Student: The target, a thioredoxin domain-containing protein from candidate division MSBL1, has a conspicuous loop tryptophan right beside a cysteine. How does the nanobody meet it?

Target: MDDTVELNDKNFVEEVLEHDGPVFVDFWGSWCTACQQMEPVVTELEKKYDGEEIKIGHLNIDKNPQISSKYEIEETPTHILFENGEVVERQMGAMAKRQLEKMFQKVLDG

Starting nanobody: QVQLQESGGGLVQAGGSLRLSCAASGTSTDIDIMGWYRQAPGKERELVASIDFDGTTKYADSVKGRFTISRDNAKNTVYLQMNSLKPEDTAVYYCAVAMQGEDTFYAFKLYWGQGTQVTVSS

Predicted structure:
């Protein structure tokens, strides 16, 4: 139901690093037109994988310098998969739906 | 790689004015959006003003009517004129610029300055 969360510098540790299970994080920016193009793709995948064991979060890099700097987000969109507090995959730039699904399947298969 | 050099910050009395400048170097391509963010201690970093290449501006509600953003495209420089300053404007001001990468046209590159302190005393 609510597997999607708005992430920020204050809640990232609790919602992502301490989460039991995989977390997919969409790093986006307010000035990022490519991020706007990715929104429908990410939303579709949120619906498709609703009820699966993957948590999805979004983090605005403009407003959240601490986490953005920690993970060295230099371009948006950037998508990072976390598991057990560790980065397990990282992809920069807008991606086709199929490429995002490969990221999801990697952690659901593992 | 794009480098940003901010200037113009400092200490000013309430009701005073400051002008911030930020020059971008390390690129010969047009910069899509230039602007200013600010962050006070314990607060979220917030947009102050932005200006795109065509001159379209956006302002935070808290600064409308007091701050004016402008840019010089030939110099890749953005300016923020800050008038009628209030103690609430005290923050580190960060220049930011954004551009689409030519090699990855579906990626958005965002560059940040190191920040310049603005302190408004009552």
């Amino acid at each position: 139901m609510d597997d999607t969360v708005e992430l920020n510098d204050k809640n990232f540790v609790e919602e992502v690093l301490e989460h039991d299970g995989p977390v997919f994080v969409d790093f986006w920016g307010s000035w990022c037109t490519a991020c706007q193009q990715m929104e429908p793709v990410v939303t579709e995948l949120e619906k498709k994988y609703d009820g699966e064991e993957i948590k999805i979060g979004h983090l605005n890099i403009d407003k959240n310098p601490q986490i953005s700097s920690k993970y060295e987000i230099e371009e948006t969109p950037t998508h990072i998969l976390f598991e057990n507090g560790e980065v397990v995959e990282r992809q920069m730039g807008a991606m086709a739906k199929r490429q995002l699904e490969k990221m999801f399947q990697k952690v659901l298969d593992g | 790689q794009v480098q940003l050099q901010e200037s113009g910050g400092g200490l000013v009395q309430a009701g005073g004015s400051l002008r911030l400048s930020c020059a971008a170097s390390g690129t010969s391509t047009d910069i899509d959006i230039m602007g200013w963010y600010r962050q006070a201690p314990g607060k979220e970093r917030e947009l102050v003003a932005s200006i795109d290449f065509d001159g379209t501006t956006k302002y935070a509600d808290s600064v409308k009517g007091r701050f004016t953003i402008s840019r010089d495209n030939a110099k890749n420089t953005v300016y923020l004129q800050m008038n009628s300053l209030k103690p609430e404007d005290t923050a580190v001001y960060y220049c930011a610029v954004a551009m689409q990468g030519e090699d990855t046209f579906y990626a958005f590159k965002l560059y940040w300055g190191q920040g310049t302190q603005v302190t408004v005393s009552s």

Tutor: Counting sequentially along each chain, that is target W31, surrounded by binder I33, Y37, L47, S50, A96, A98, F108 and L110. The binder's CDR3 loop also runs along target E75, T76 and A94. Every structure and outcome here is a computer prediction, unconfirmed by experiment.

Student: Is the S50I+A107R+L110S mutant an upgrade or a downgrade?

Tutor: A predicted downgrade. Binder S50 and L110 originally touch target W31, and A107 rests against target E75. The mutant has no reliable docked position, so its contacts cannot show which replacement is responsible.

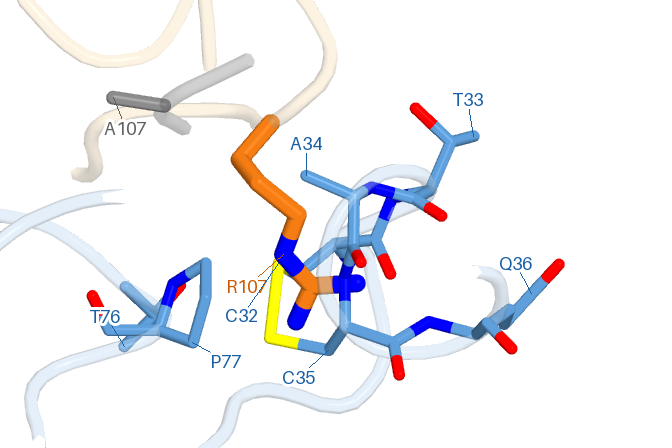
A107R, overlaid on the earlier pose near target A34, T76 and P77, with the old side chain gray, the new orange and the target blue. Here and below, any dashes link polar atoms that lie close in one sampled model; some don't hold up in repeat predictions, and the text doesn't count them.

Student: Does G35D weaken the interaction?

Tutor: Yes, it is expected to. Binder G35, in CDR1, only grazes target W31, and the mutant cannot be placed with confidence. A charged side chain may fit poorly so near the ring.

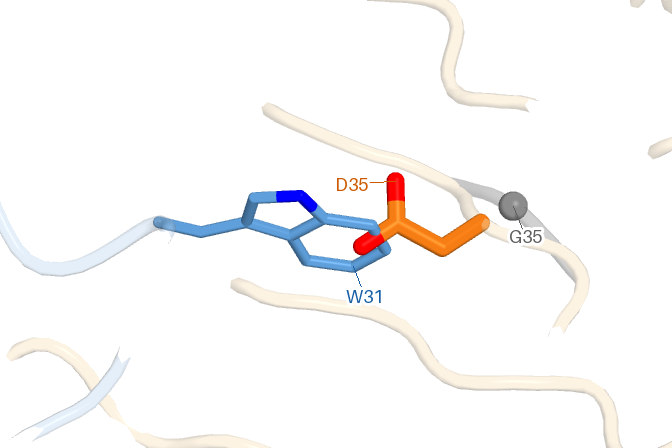
G35D, overlaid on the earlier pose, with target W31.

Student: Does S50N tend to improve or spoil binding?

Tutor: It tends to spoil predicted binding. The CDR2 serine lies against target W31, whereas asparagine yields no trustworthy complex. Perhaps there is little spare room.

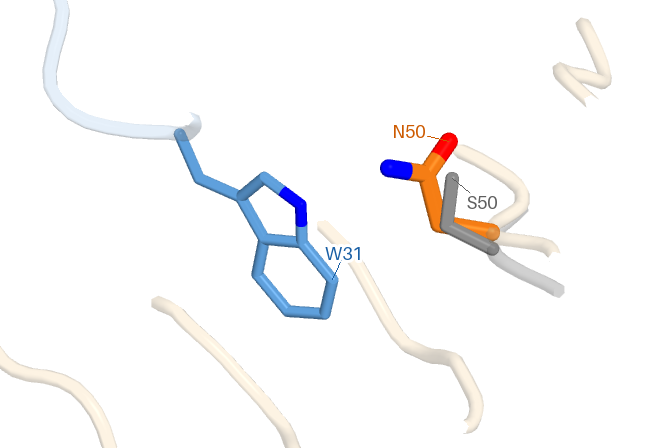
S50N with target W31.

Student: Should I prioritize A98Y+F108V+L110I?

Tutor: Yes, predicted binding rises, making this the best design so far. In CDR3, Y98 keeps alanine's contact with target W31 and hydrogen-bonds to target D62, while binder Y37 loses its bond there. V108 leaves W31 but retains target C32 and a backbone bond to target T76. I110 also leaves W31, touching target I61 and T76 and pairing backbones with target E74. The three share the credit.

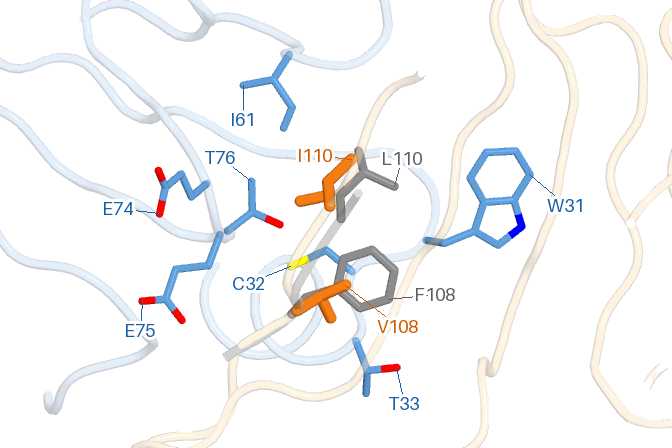
F108V and L110I with target W31, C32, I61, E74 and T76.

Student: Is adding T104F+K109R an upgrade or a downgrade?

Tutor: An upgrade in the predictions, and both are kept. Binder T104 has no lasting contact, but phenylalanine reaches target T33. Binder K109 only brushes target E74 and E75, while arginine forms salt bridges with both. Its broad charged tip plausibly suits neighboring acids, though neither replacement is isolated.

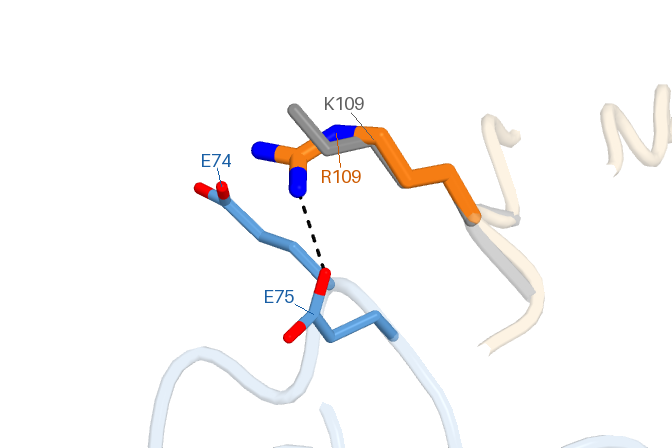
K109R with target E74 and E75.

Student: Does D52S weaken the interaction?

Tutor: No, the modelled interaction tightens, and D52S joins the best design so far. Neither residue at this CDR2 position makes steady contact, so contacts don't explain it. Shedding a negative charge might help against an acidic target.

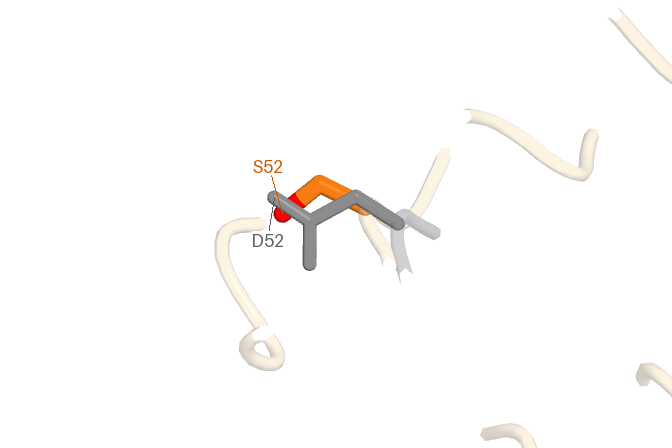
D52S, with no target residue close enough to draw.

Student: Does I33T+S50R+Y106I improve or spoil binding?

Tutor: It spoils predicted binding badly. Binder positions 33 and 50 still touch target W31, and 106 keeps its backbone bond to target A94, though binder I110 loses target E75. Those contacts hardly explain the drop, but W31 may tolerate more polar, bulkier surroundings poorly.

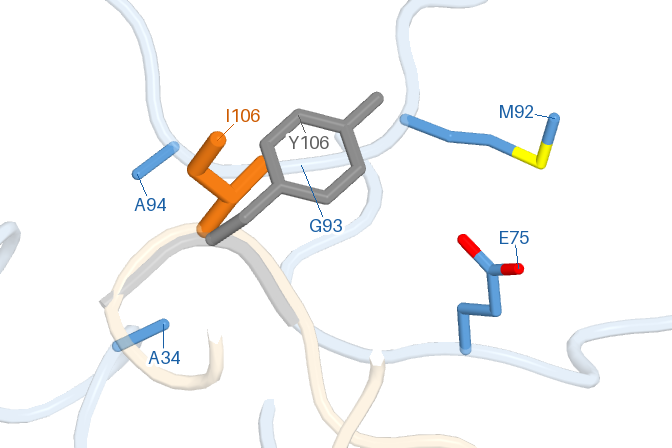
Y106I with target M92, G93 and A94.

Student: Should I prioritize S50Q?

Tutor: No, computed binding falls. Glutamine scarcely reaches target W31, and binder L47 loses the ring too, while binder D32 and V108 pick it up. As with asparagine, I infer that a larger side chain disturbs the fit around W31.

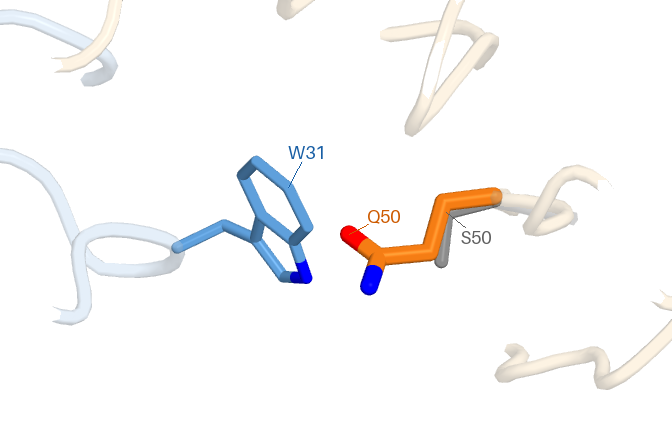
S50Q with target W31.

Student: Is F104R+R109G an upgrade or a downgrade?

Tutor: A large predicted downgrade. Binder F104 only skims target T33 and A34 in the best design so far, and R104 gains a backbone bond to A34. Glycine at 109, however, gives up both salt bridges to target E74 and E75. That is the likelier cause, although the replacements come together.

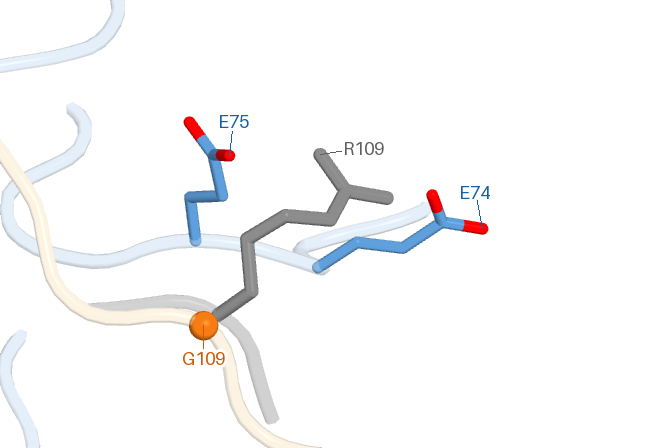
R109G with target E74 and E75.

Student: Does A107G weaken the interaction?

Tutor: No, the modelled interaction is essentially unaffected, and alanine stays. Glycine loosens the contact with target E75, and the backbone bond to target A94 passes from binder Y106 to F105. The methyl group seems dispensable.

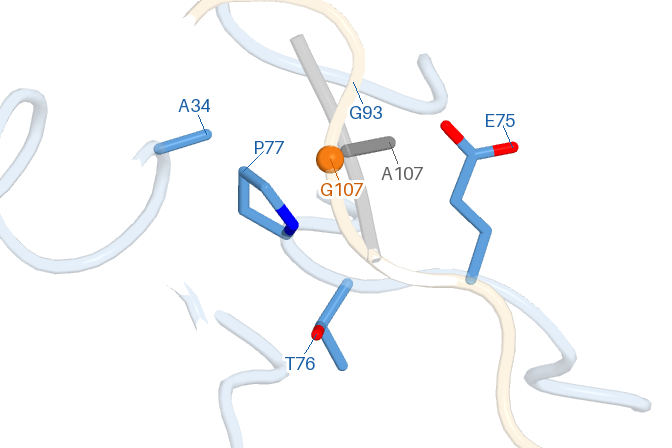
A107G with target A34, E75, T76 and P77.

Student: Does Y98R+F104M+R109K improve or spoil binding?

Tutor: It greatly spoils computed binding. Binder R98 bonds to the backbone of target W31 but lacks tyrosine's bond to target D62. M104 makes no steady contact, K109 bridges only to target E74, and binder I110 slips off target I61 and E75. Any of these losses could contribute.

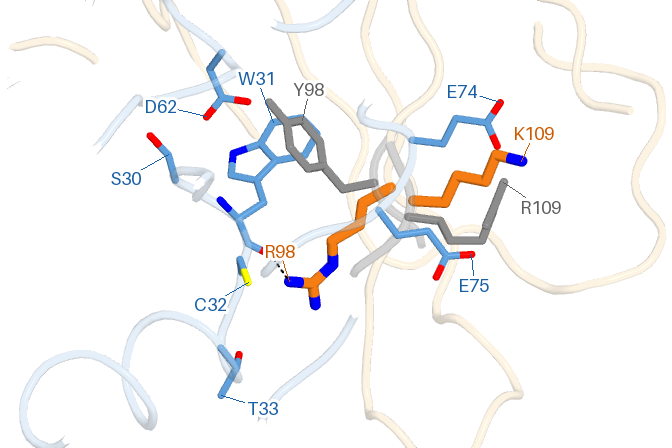
Y98R and R109K with target W31, D62, E74 and E75.

Student: Should I prioritize I33N+Y98H+A107G?

Tutor: No, predicted binding falls steeply. Binder N33 and H98 both still touch target W31, and H98 bonds to target D62, but it loses target S30. G107 again loosens from target E75. Since A107G alone is neutral, suspicion falls on the smaller, more polar residues beside the tryptophan.

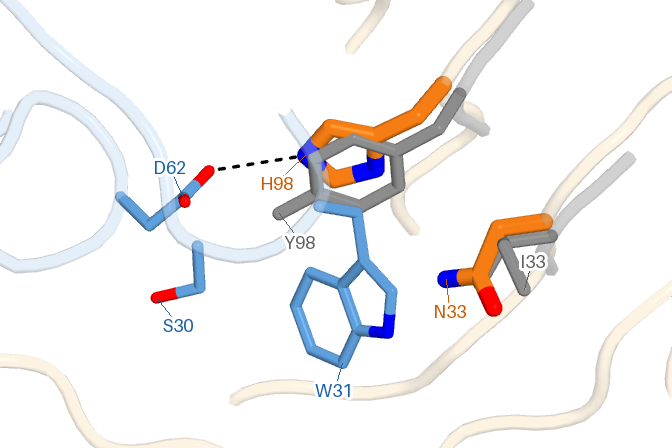
Y98H and I33N with target S30, W31 and D62.

Student: Is S50P+Y98H+F104G an upgrade or a downgrade?

Tutor: A severe downgrade in the modelling, with no dependable pose to inspect. Binder S50 and Y98, both neighbors of target W31, change at once, and 104 loses its side chain. Proline might also distort the binder's strand, but blame cannot be divided.

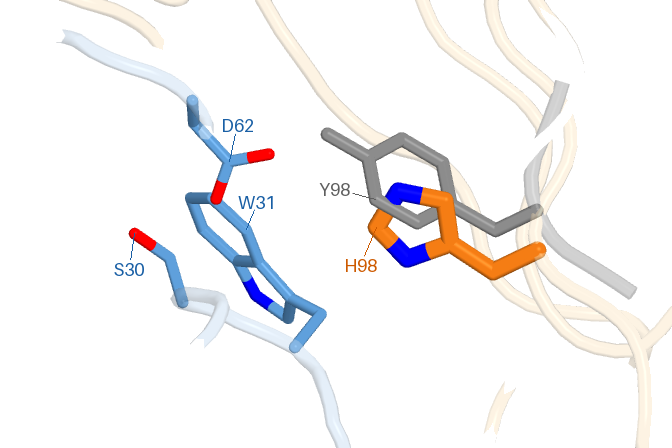
Y98H with target S30, W31 and D62.

Student: Does Y98H+F105P weaken the interaction?

Tutor: Yes, the predicted weakening is large. Binder H98 keeps target W31 but loses target S30 and D62, and P105 gives up phenylalanine's contact with target T33. Every mutant replacing Y98 fares badly, suggesting that tyrosine's ring and reach matter, though other replacements always accompany its loss.

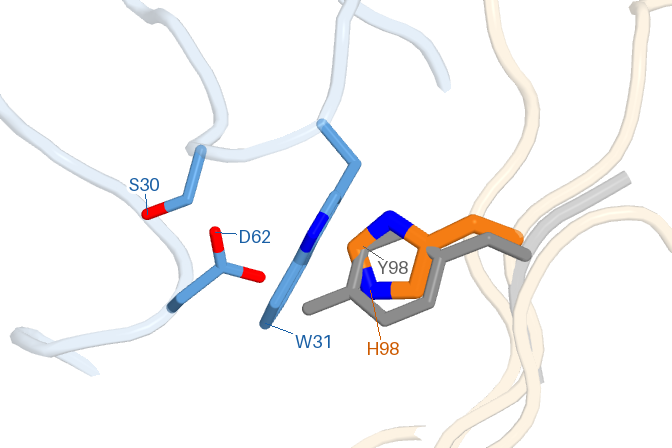
Y98H with target S30, W31 and D62.

Student: Does G101S+D103R+Y106G improve or spoil binding?

Tutor: It tends to improve predicted binding, so all three carry forward. In CDR3, S101 lightly touches target E75, and position 103 still has no steady partner. G106 gives up the backbone bond to target A94, binder F105 takes it over, and binder F104 settles against target E75 and M92. Glycine may let the loop reseat, and the charge reversal may suit the acidic target, but neither is tested alone.

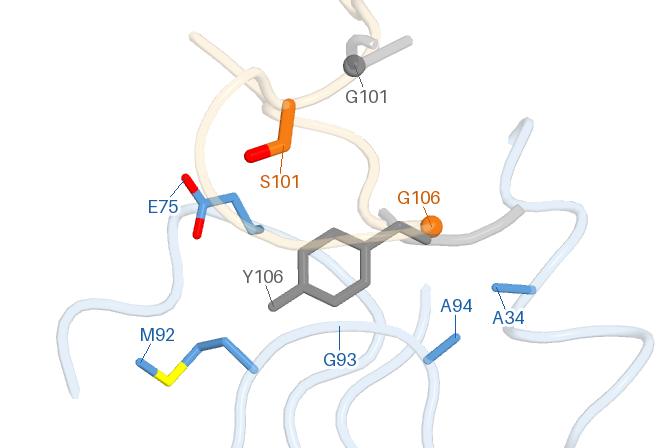
Y106G and G101S with target E75, M92 and A94.

Student: Should I prioritize T29S?

Tutor: There is no particular reason to, as expected binding is about the same. This CDR1 position has no consistent target contact with either residue, and threonine stays.

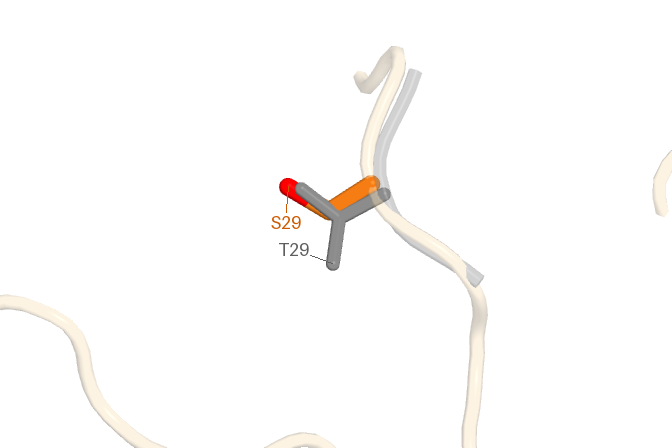
T29S, with no target residue near enough to show.

Student: Which design comes out best overall?

Tutor: The one carrying D52S+A98Y+G101S+D103R+T104F+Y106G+F108V+K109R+L110I. It is predicted to bind far better than the start, with a confidently modelled interface.

Final nanobody: QVQLQESGGGLVQAGGSLRLSCAASGTSTDIDIMGWYRQAPGKERELVASISFDGTTKYADSVKGRFTISRDNAKNTVYLQMNSLKPEDTAVYYCAVYMQSERFFGAVRIYWGQGTQVTVSS

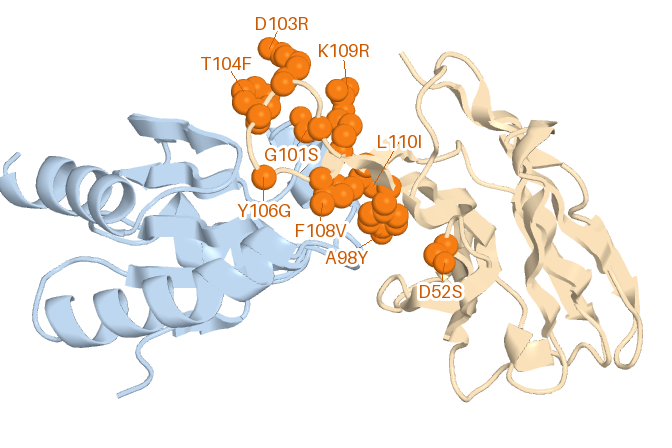
The final complex, with the target pale blue, the binder pale orange and side chains that differ from the start as orange spheres.

Student: So what does this target want from a binder?

Tutor: The predictions favor enclosing target W31 with hydrophobic I33 and L47, a small S50, and Y98, whose hydroxyl also reaches target D62. Framework Y37, E44, R45 and W112 cover target D62, K63 and P65.

Along CDR3, they favor backbone bonds from binder 105, 108 and 110 to target A94, T76 and E74. The preferred side chains are nonpolar V108 against target C32, I110 against target I61, aromatic F104 on target M92, and arginine at 109 for target E74 and E75. Several arrive in groups, so their individual worth is uncertain.

They disfavor enlarging binder S50, placing an acid at 35 or keeping one at 52, and, less certainly, making 33 polar or giving up Y98 or R109.